Side-chain edits in a nanobody against a Nocardia SnoaL-like protein

The target is a SnoaL-like domain-containing protein from Nocardia.

Target sequence: MGTTPIEPRALTEREIGVVTRLLSAGAAGSADYLAQIPSARIIATWGAGSPSVDVVVSAASATASGVTDGIFASGGVTDRAGAPIGEVMLWVEHGRLSAIEYAWYTDARPTSLPDPAQIEV

Starting nanobody, numbered sequentially along the chain: QVQLVESGGGLVQAGGSLRLSCAASGNIAEVVIVGWYRQTPGSQRELVATIVYINGRKAGNTNYVDSVKGRFTISGDNAKNTVYLQMSSLKPEDTAVYYCNLYQIDIPTVSVWDYWGQGTQVTVSS

Folding the sequences together gives this model.
Amino acid sequence: MGTTPIEPRALTEREIGVVTRLLSAGAAGSADYLAQIPSARIIATWGAGSPSVDVVVSAASATASGVTDGIFASGGVTDRAGAPIGEVMLWVEHGRLSAIEYAWYTDARPTSLPDPAQIEV
Amino acid sequence: QVQLVESGGGLVQAGGSLRLSCAASGNIAEVVIVGWYRQTPGSQRELVATIVYINGRKAGNTNYVDSVKGRFTISGDNAKNTVYLQMSSLKPEDTAVYYCNLYQIDIPTVSVWDYWGQGTQVTVSS
Repeated sequence: MGTTPIEPRALTEREIGVVTRLLSAGAAGSADYLAQIPSARIIATWGAGSPSVDVVVSAASATASGVTDGIFASGGVTDRAGAPIGEVMLWVEHGRLSAIEYAWYTDARPTSLPDPAQIEV
Repeated sequence: QVQLVESGGGLVQAGGSLRLSCAASGNIAEVVIVGWYRQTPGSQRELVATIVYINGRKAGNTNYVDSVKGRFTISGDNAKNTVYLQMSSLKPEDTAVYYCNLYQIDIPTVSVWDYWGQGTQVTVSS
């Protein structure tokens, strides 16, 4: 899936909520990634209108040690009836936040990240 | 509402030390990311150091921009709701306005509150 560059912007409150919800699971390094949120910027989407995004973080921000690149945290997404509708994933690279991914099980791609309350961690 | 009181700035000779303080009062959110930033005229604010609190307890590691590692230390005193920046071995390039930032995330409502101090001048003469 290609990416669509955008003018760099801060995370929205929805994006912050999803990241914070995923990091609340308490894995080693989570607090270091929380510290990256204020300086984090969205620089691309995973296709026009996609809720999945690329993240860059200042070189001055904390890096988490002792973790590998890839998916640091994930959570299943359910609808109001409790049915699974997708999964959100928080990607890291070189100890820095690198992407927020929303994978969906529904026929149509969602246009926004889920409500953090819908994420099972 | 949170109010911030910064103190400790001033004029100091190169090689000297200063201690900046940032005291917070008011309702404190579940997740608080405290940052010290600095800014010179014509530049964007630069993050200098961070410390994270979750439910009033320090979490994770403190972090520093490379140019201050080994010379500056960020720390906190939970009993006083105060965060400090101890600045040692000061250099002329450390001259800037220093700002305290409380970046607060209220998880139940997913609300973000971003509070800044007024800034305090640090001037390092050669």

Nothing here has been measured; the structures and all effects on binding are computed predictions.

The first mutant carries I105L in the nanobody's CDR3, and it is predicted to bind far worse than the starting design, our initial baseline. I105 rests against I16 of the target, and with leucine there the nanobody can no longer be placed reliably. The two side chains are equal in size, so the likely issue is shape, with the branch moved one carbon away from the backbone. Isoleucine stays.

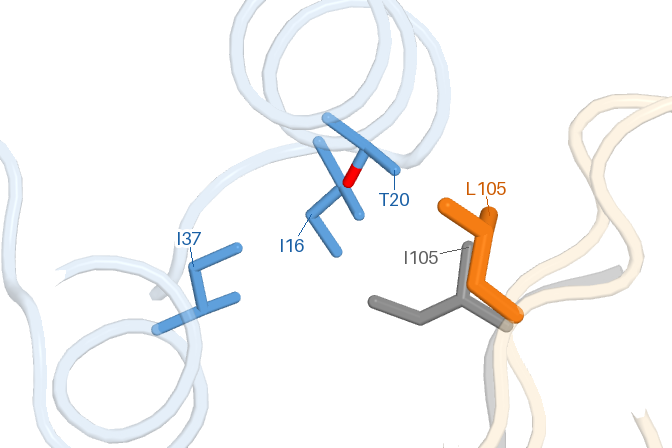
I105L laid onto the earlier design's pose, with the old side chain in gray, the new one in orange, and target I16, T20 and I37 in blue. These views use one predicted model apiece and draw its polar contacts as dashes; the text goes by what most predictions agree on, which may be fewer bonds.

Relative to the baseline, V52P in CDR2 seems in the model to strongly disfavor complex formation. The valine sits against target A35, whereas the proline mutant has no convincing bound arrangement. Proline removes a backbone NH and restricts the chain's geometry, so it may distort CDR2 as well as change that contact. The edit is dropped.

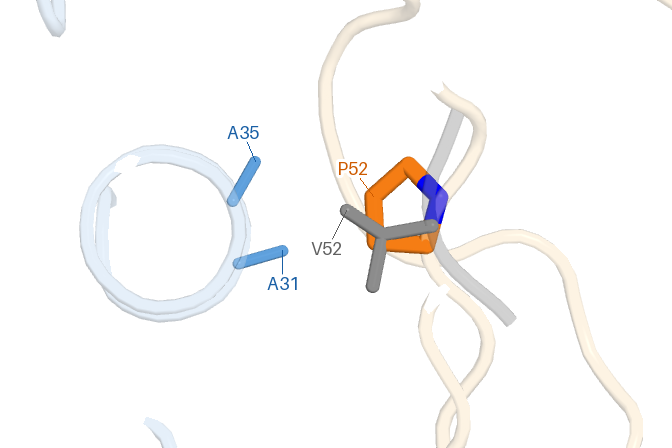
V52P, shown with target A31 and A35.

With Y103I in CDR3, affinity is estimated to be far lower than that of the baseline. The tyrosine lies against target I37 and P38, and its replacement leaves the docking uncertain. A short, β-branched side chain probably cannot supply the broad, flat face that a ring offers these residues, and the edit is not kept.

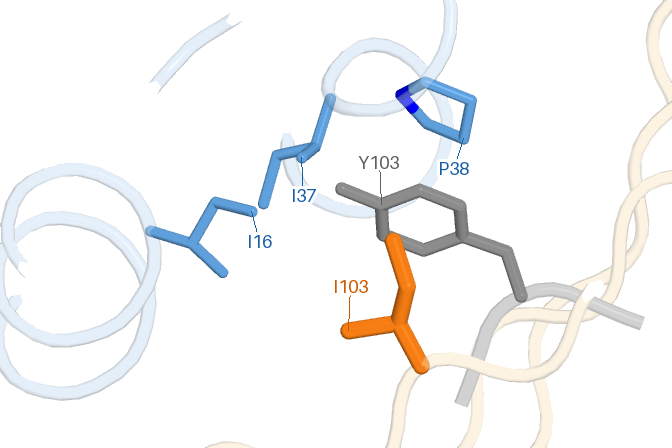
Y103I, shown with target I16, I37 and P38.

The V31I mutant, in CDR1, shows better predicted binding and becomes the baseline. Valine only grazes target L34; isoleucine reaches T20 as well, though it touches both lightly. Elsewhere, nanobody V110 gains packing against target E13. The extra carbon may fill a little space at the rim, but such light contacts are only a partial explanation.

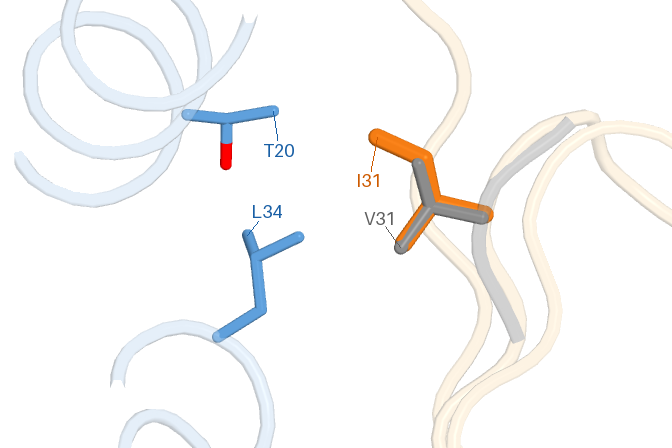
V31I beside target T20 and L34.

After I33L, also in CDR1, predicted affinity is sharply reduced. I33 nestles among target L34, A35 and P38, and the leucine mutant yields no trustworthy complex. As at nanobody position 105, the same volume in a different shape seems a poor substitute against a helical surface. The baseline keeps I33.

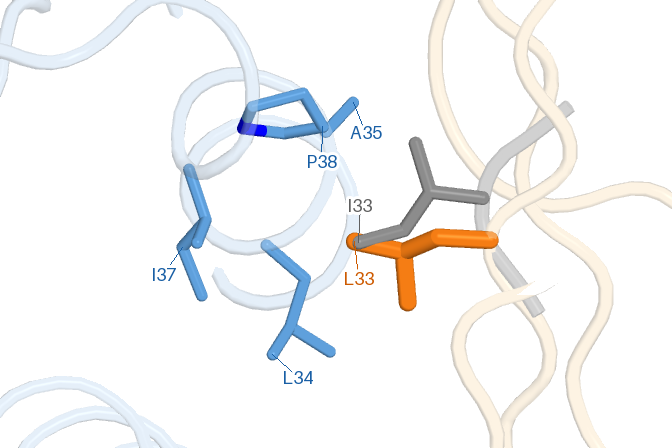
I33L with target L34, A35, I37 and P38.

For the Y103F mutant, the interface is predicted to bind better. The CDR3 ring keeps its contacts with target I37 and P38 and now also meets I16. The only chemical change is loss of the hydroxyl, which plausibly lets the ring settle into this nonpolar patch without burying a polar group. Y103F joins V31I in the baseline.

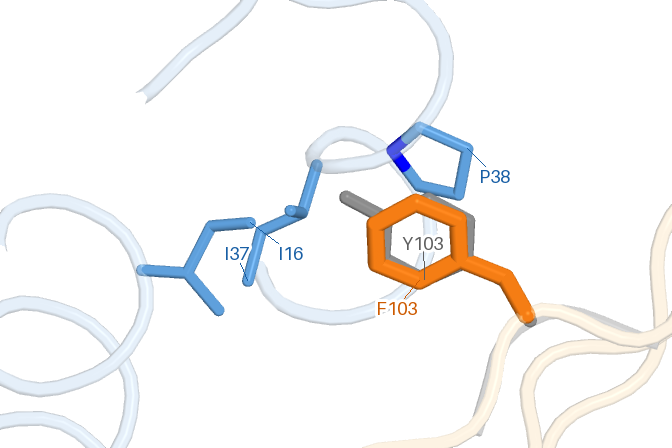
Y103F with target I16, I37 and P38.

Relative to that baseline, S111T in CDR3 seems to leave modelled complex formation about the same. Serine and threonine both just brush target E13, so the added methyl apparently finds little to do. The edit is not carried forward.

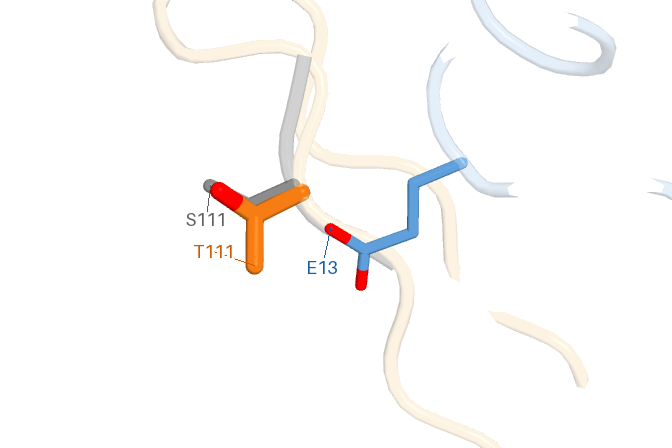
S111T next to target E13.

The affinity of the CDR1 mutant A29S is estimated to be close to that of the baseline. Neither alanine nor serine makes a lasting contact with the target, which fits a small change that goes largely unnoticed by the interface. Alanine is retained.

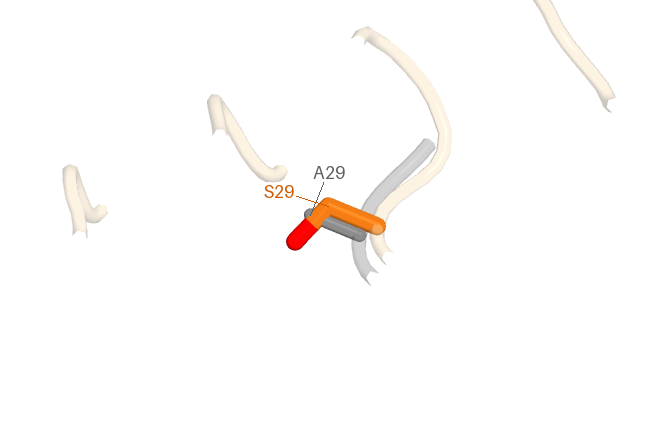
A29S, with no target residue near enough to draw.

The T50W mutant, in CDR2, shows much poorer predicted binding. Threonine hardly reaches target A35, while tryptophan presses against A35 and the target loop residues S61 and A62. The added contact is therefore no guide to the outcome. My reading is that the indole is too bulky for the space between helix and loop and disturbs how the rest of the nanobody sits. T50 stays.

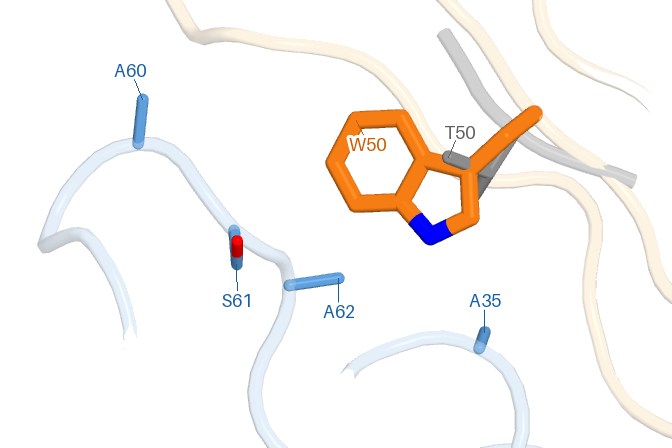
T50W with target A35, A60, S61 and A62.

Computed affinity after V112L, in CDR3, is reduced. In the baseline, V112 lies against target E13 and I16 and makes a backbone hydrogen bond to E13. Leucine keeps the I16 contact but loses both the packing and the hydrogen bond at E13. The longer side chain may push the backbone away from the helix, and the edit is set aside.

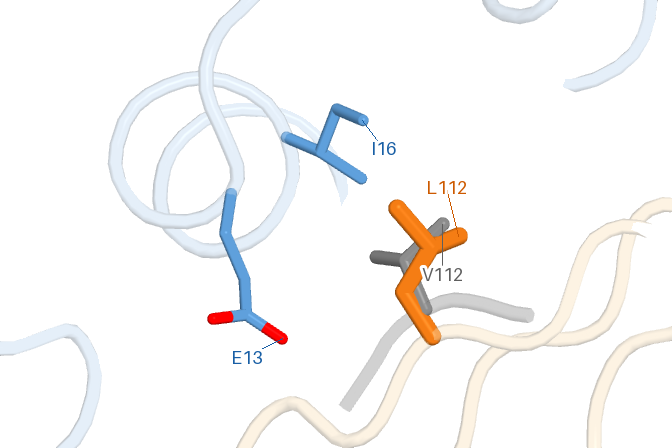
V112L beside target E13 and I16.

The F103Q mutant is predicted to bind far worse. Where phenylalanine covers target I16, I37 and P38, glutamine leaves the model without a dependable binding mode. A flexible, polar amide would have to shed water to sit among side chains that offer it no hydrogen bonds, which probably accounts for the loss. F103 remains.

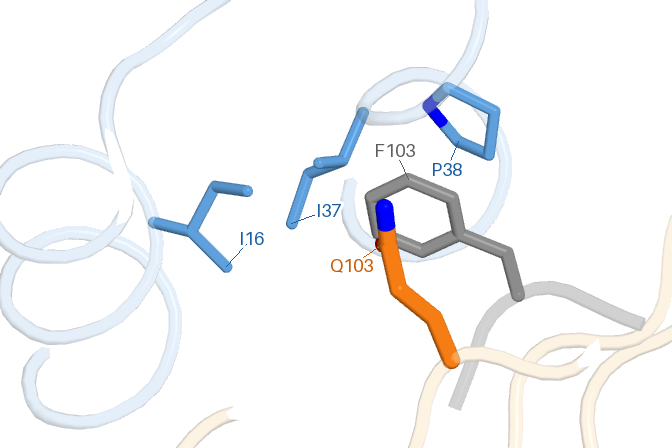
F103Q with target I16, I37 and P38.

Compared with the baseline, I28L in CDR1 is predicted to favor complex formation. Neither residue is in steady contact with the target, so the contacts do not explain the gain; an effect on the shape of CDR1 is only a guess. I28L is carried forward with V31I and Y103F.

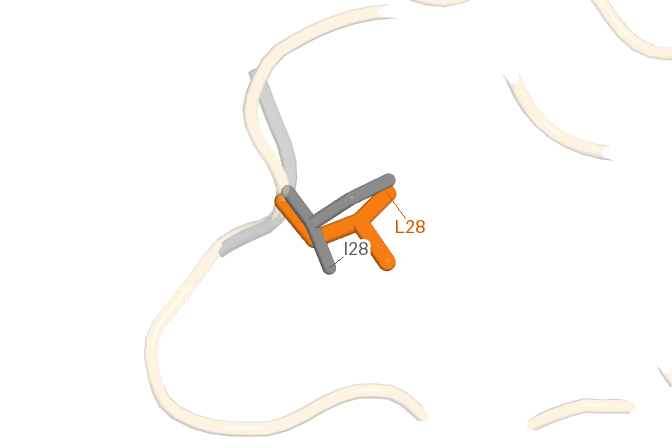
I28L, with no target residue close enough to appear.

For V110Y in CDR3, affinity is estimated to be higher than that of the baseline. Valine covers target G17 and P116, and tyrosine keeps those while extending to T20 and R21. Glycine leaves an open spot on a helix face, which a flat ring is likely to cover better than valine can. There is some rearrangement too: nanobody I107 gives up its contact with target T20, and framework N61 gains packing against target D32. The baseline takes on V110Y.

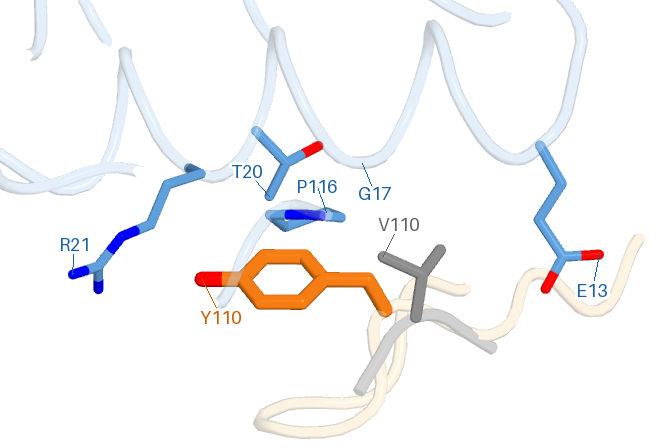
V110Y with target E13, G17, T20, R21 and P116.

The F103W mutant shows far poorer predicted binding. Tryptophan touches target I16, I37 and P38 just as phenylalanine does, so the local contacts alone do not explain the drop. Nanobody N61, however, loses its packing against target D32, hinting that the larger ring shifts the nanobody on the target. Being aromatic is apparently not enough here, and phenylalanine is kept.

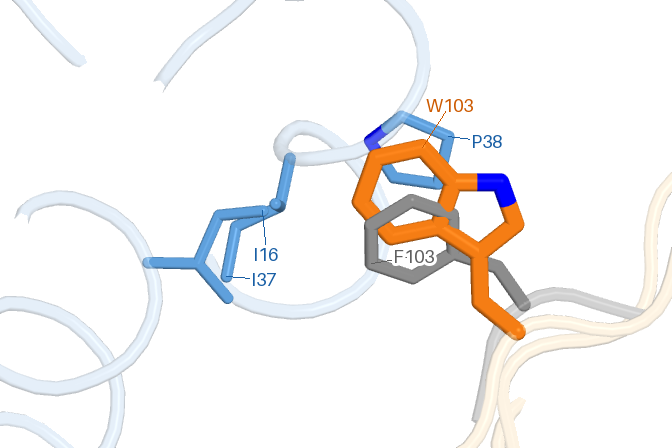
F103W with target I16, I37 and P38.

When I105L is made again, now on the current baseline, predicted affinity is reduced. I105 by this stage contacts target I16 and T20, and leucine holds only I16. A new contact between nanobody L47 and target S61 does not make up for it. The penalty is milder than before, perhaps because the surrounding interface is more secure, but isoleucine's shape again seems the better fit, and it stays.

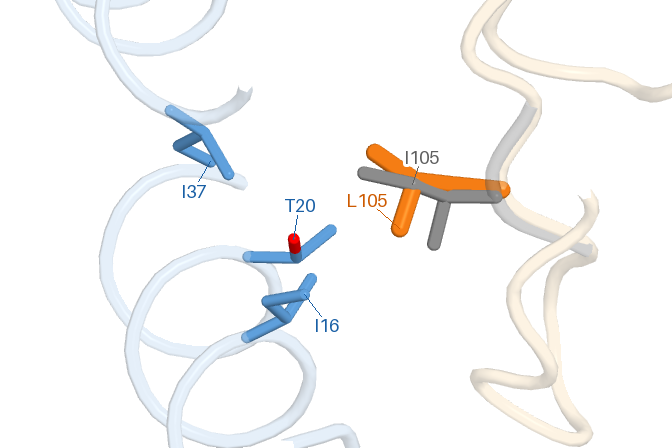
I105L with target I16, T20 and I37.

With F103L, the modelled interface binds worse than the baseline's. Leucine retains target I16 but lets go of I37 and P38, and nanobody N61 loses its packing on target D32. Nanobody V52 picks up target L34, and Y110 forms a hydrogen bond to target S24, without recovering the difference. Leucine is suitably nonpolar but appears too small to span the patch, so it is not adopted.

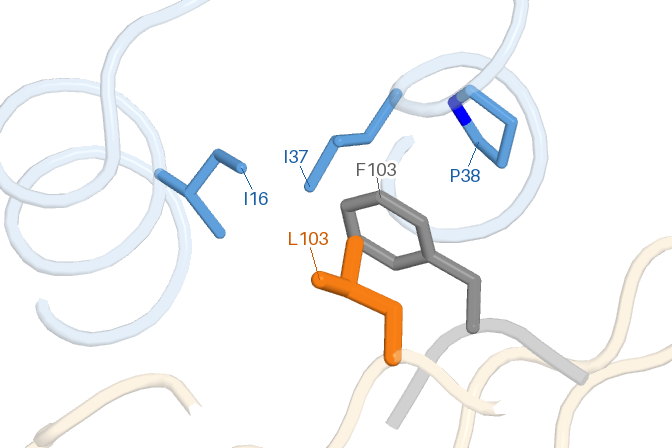
F103L with target I16, I37 and P38.

The best design overall combines I28L, V31I, Y103F and V110Y. It is predicted to bind far better than the starting nanobody, and its interface is modelled with confidence.

Final sequence: QVQLVESGGGLVQAGGSLRLSCAASGNLAEIVIVGWYRQTPGSQRELVATIVYINGRKAGNTNYVDSVKGRFTISGDNAKNTVYLQMSSLKPEDTAVYYCNLFQIDIPTYSVWDYWGQGTQVTVSS

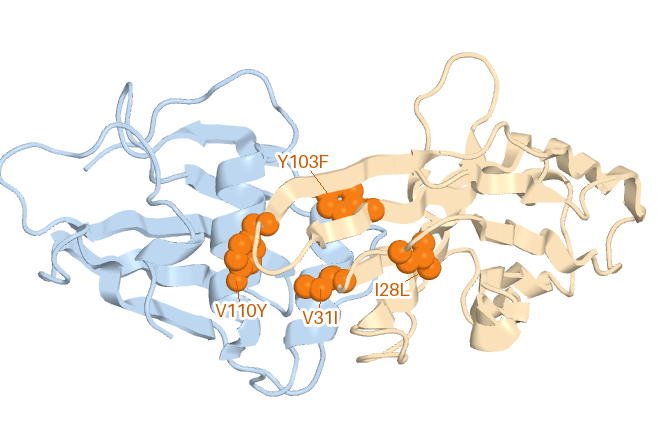
The whole final complex, with the target in pale blue, the nanobody in pale orange, and the side chains that differ from the start as orange spheres.

What the predictions favor against this target is closely fitted, mostly nonpolar packing on its helices. Nanobody position 103 does best with phenylalanine, which bridges target I16, I37 and P38. Tyrosine and leucine are weaker choices there, and isoleucine, glutamine and tryptophan are much weaker. Position 110 has room for a tyrosine lying across target G17, T20, R21 and P116. Around these rings, the model prefers β-branched side chains on the nanobody: I33 against target L34, A35 and P38, I105 against I16 and T20, and V112 against E13 and I16.

Nanobody V52 adds packing on target A35. The framework contributes as well, with N61 hydrogen-bonded to target D32, and N63 and V65 resting on target A62 and A60 respectively, although no mutant tests these framework positions. At the margins, isoleucine is favored at nanobody position 31 and leucine at 28, for reasons the contacts leave largely open, while the small edits at 29 and 111 make no clear difference.

The predictions argue against leucine at nanobody positions 33, 105 and 112, proline at 52, and tryptophan at 50. On this surface, matching the shape appears to matter more than adding bulk or contact, and even a conservative-looking swap can be costly.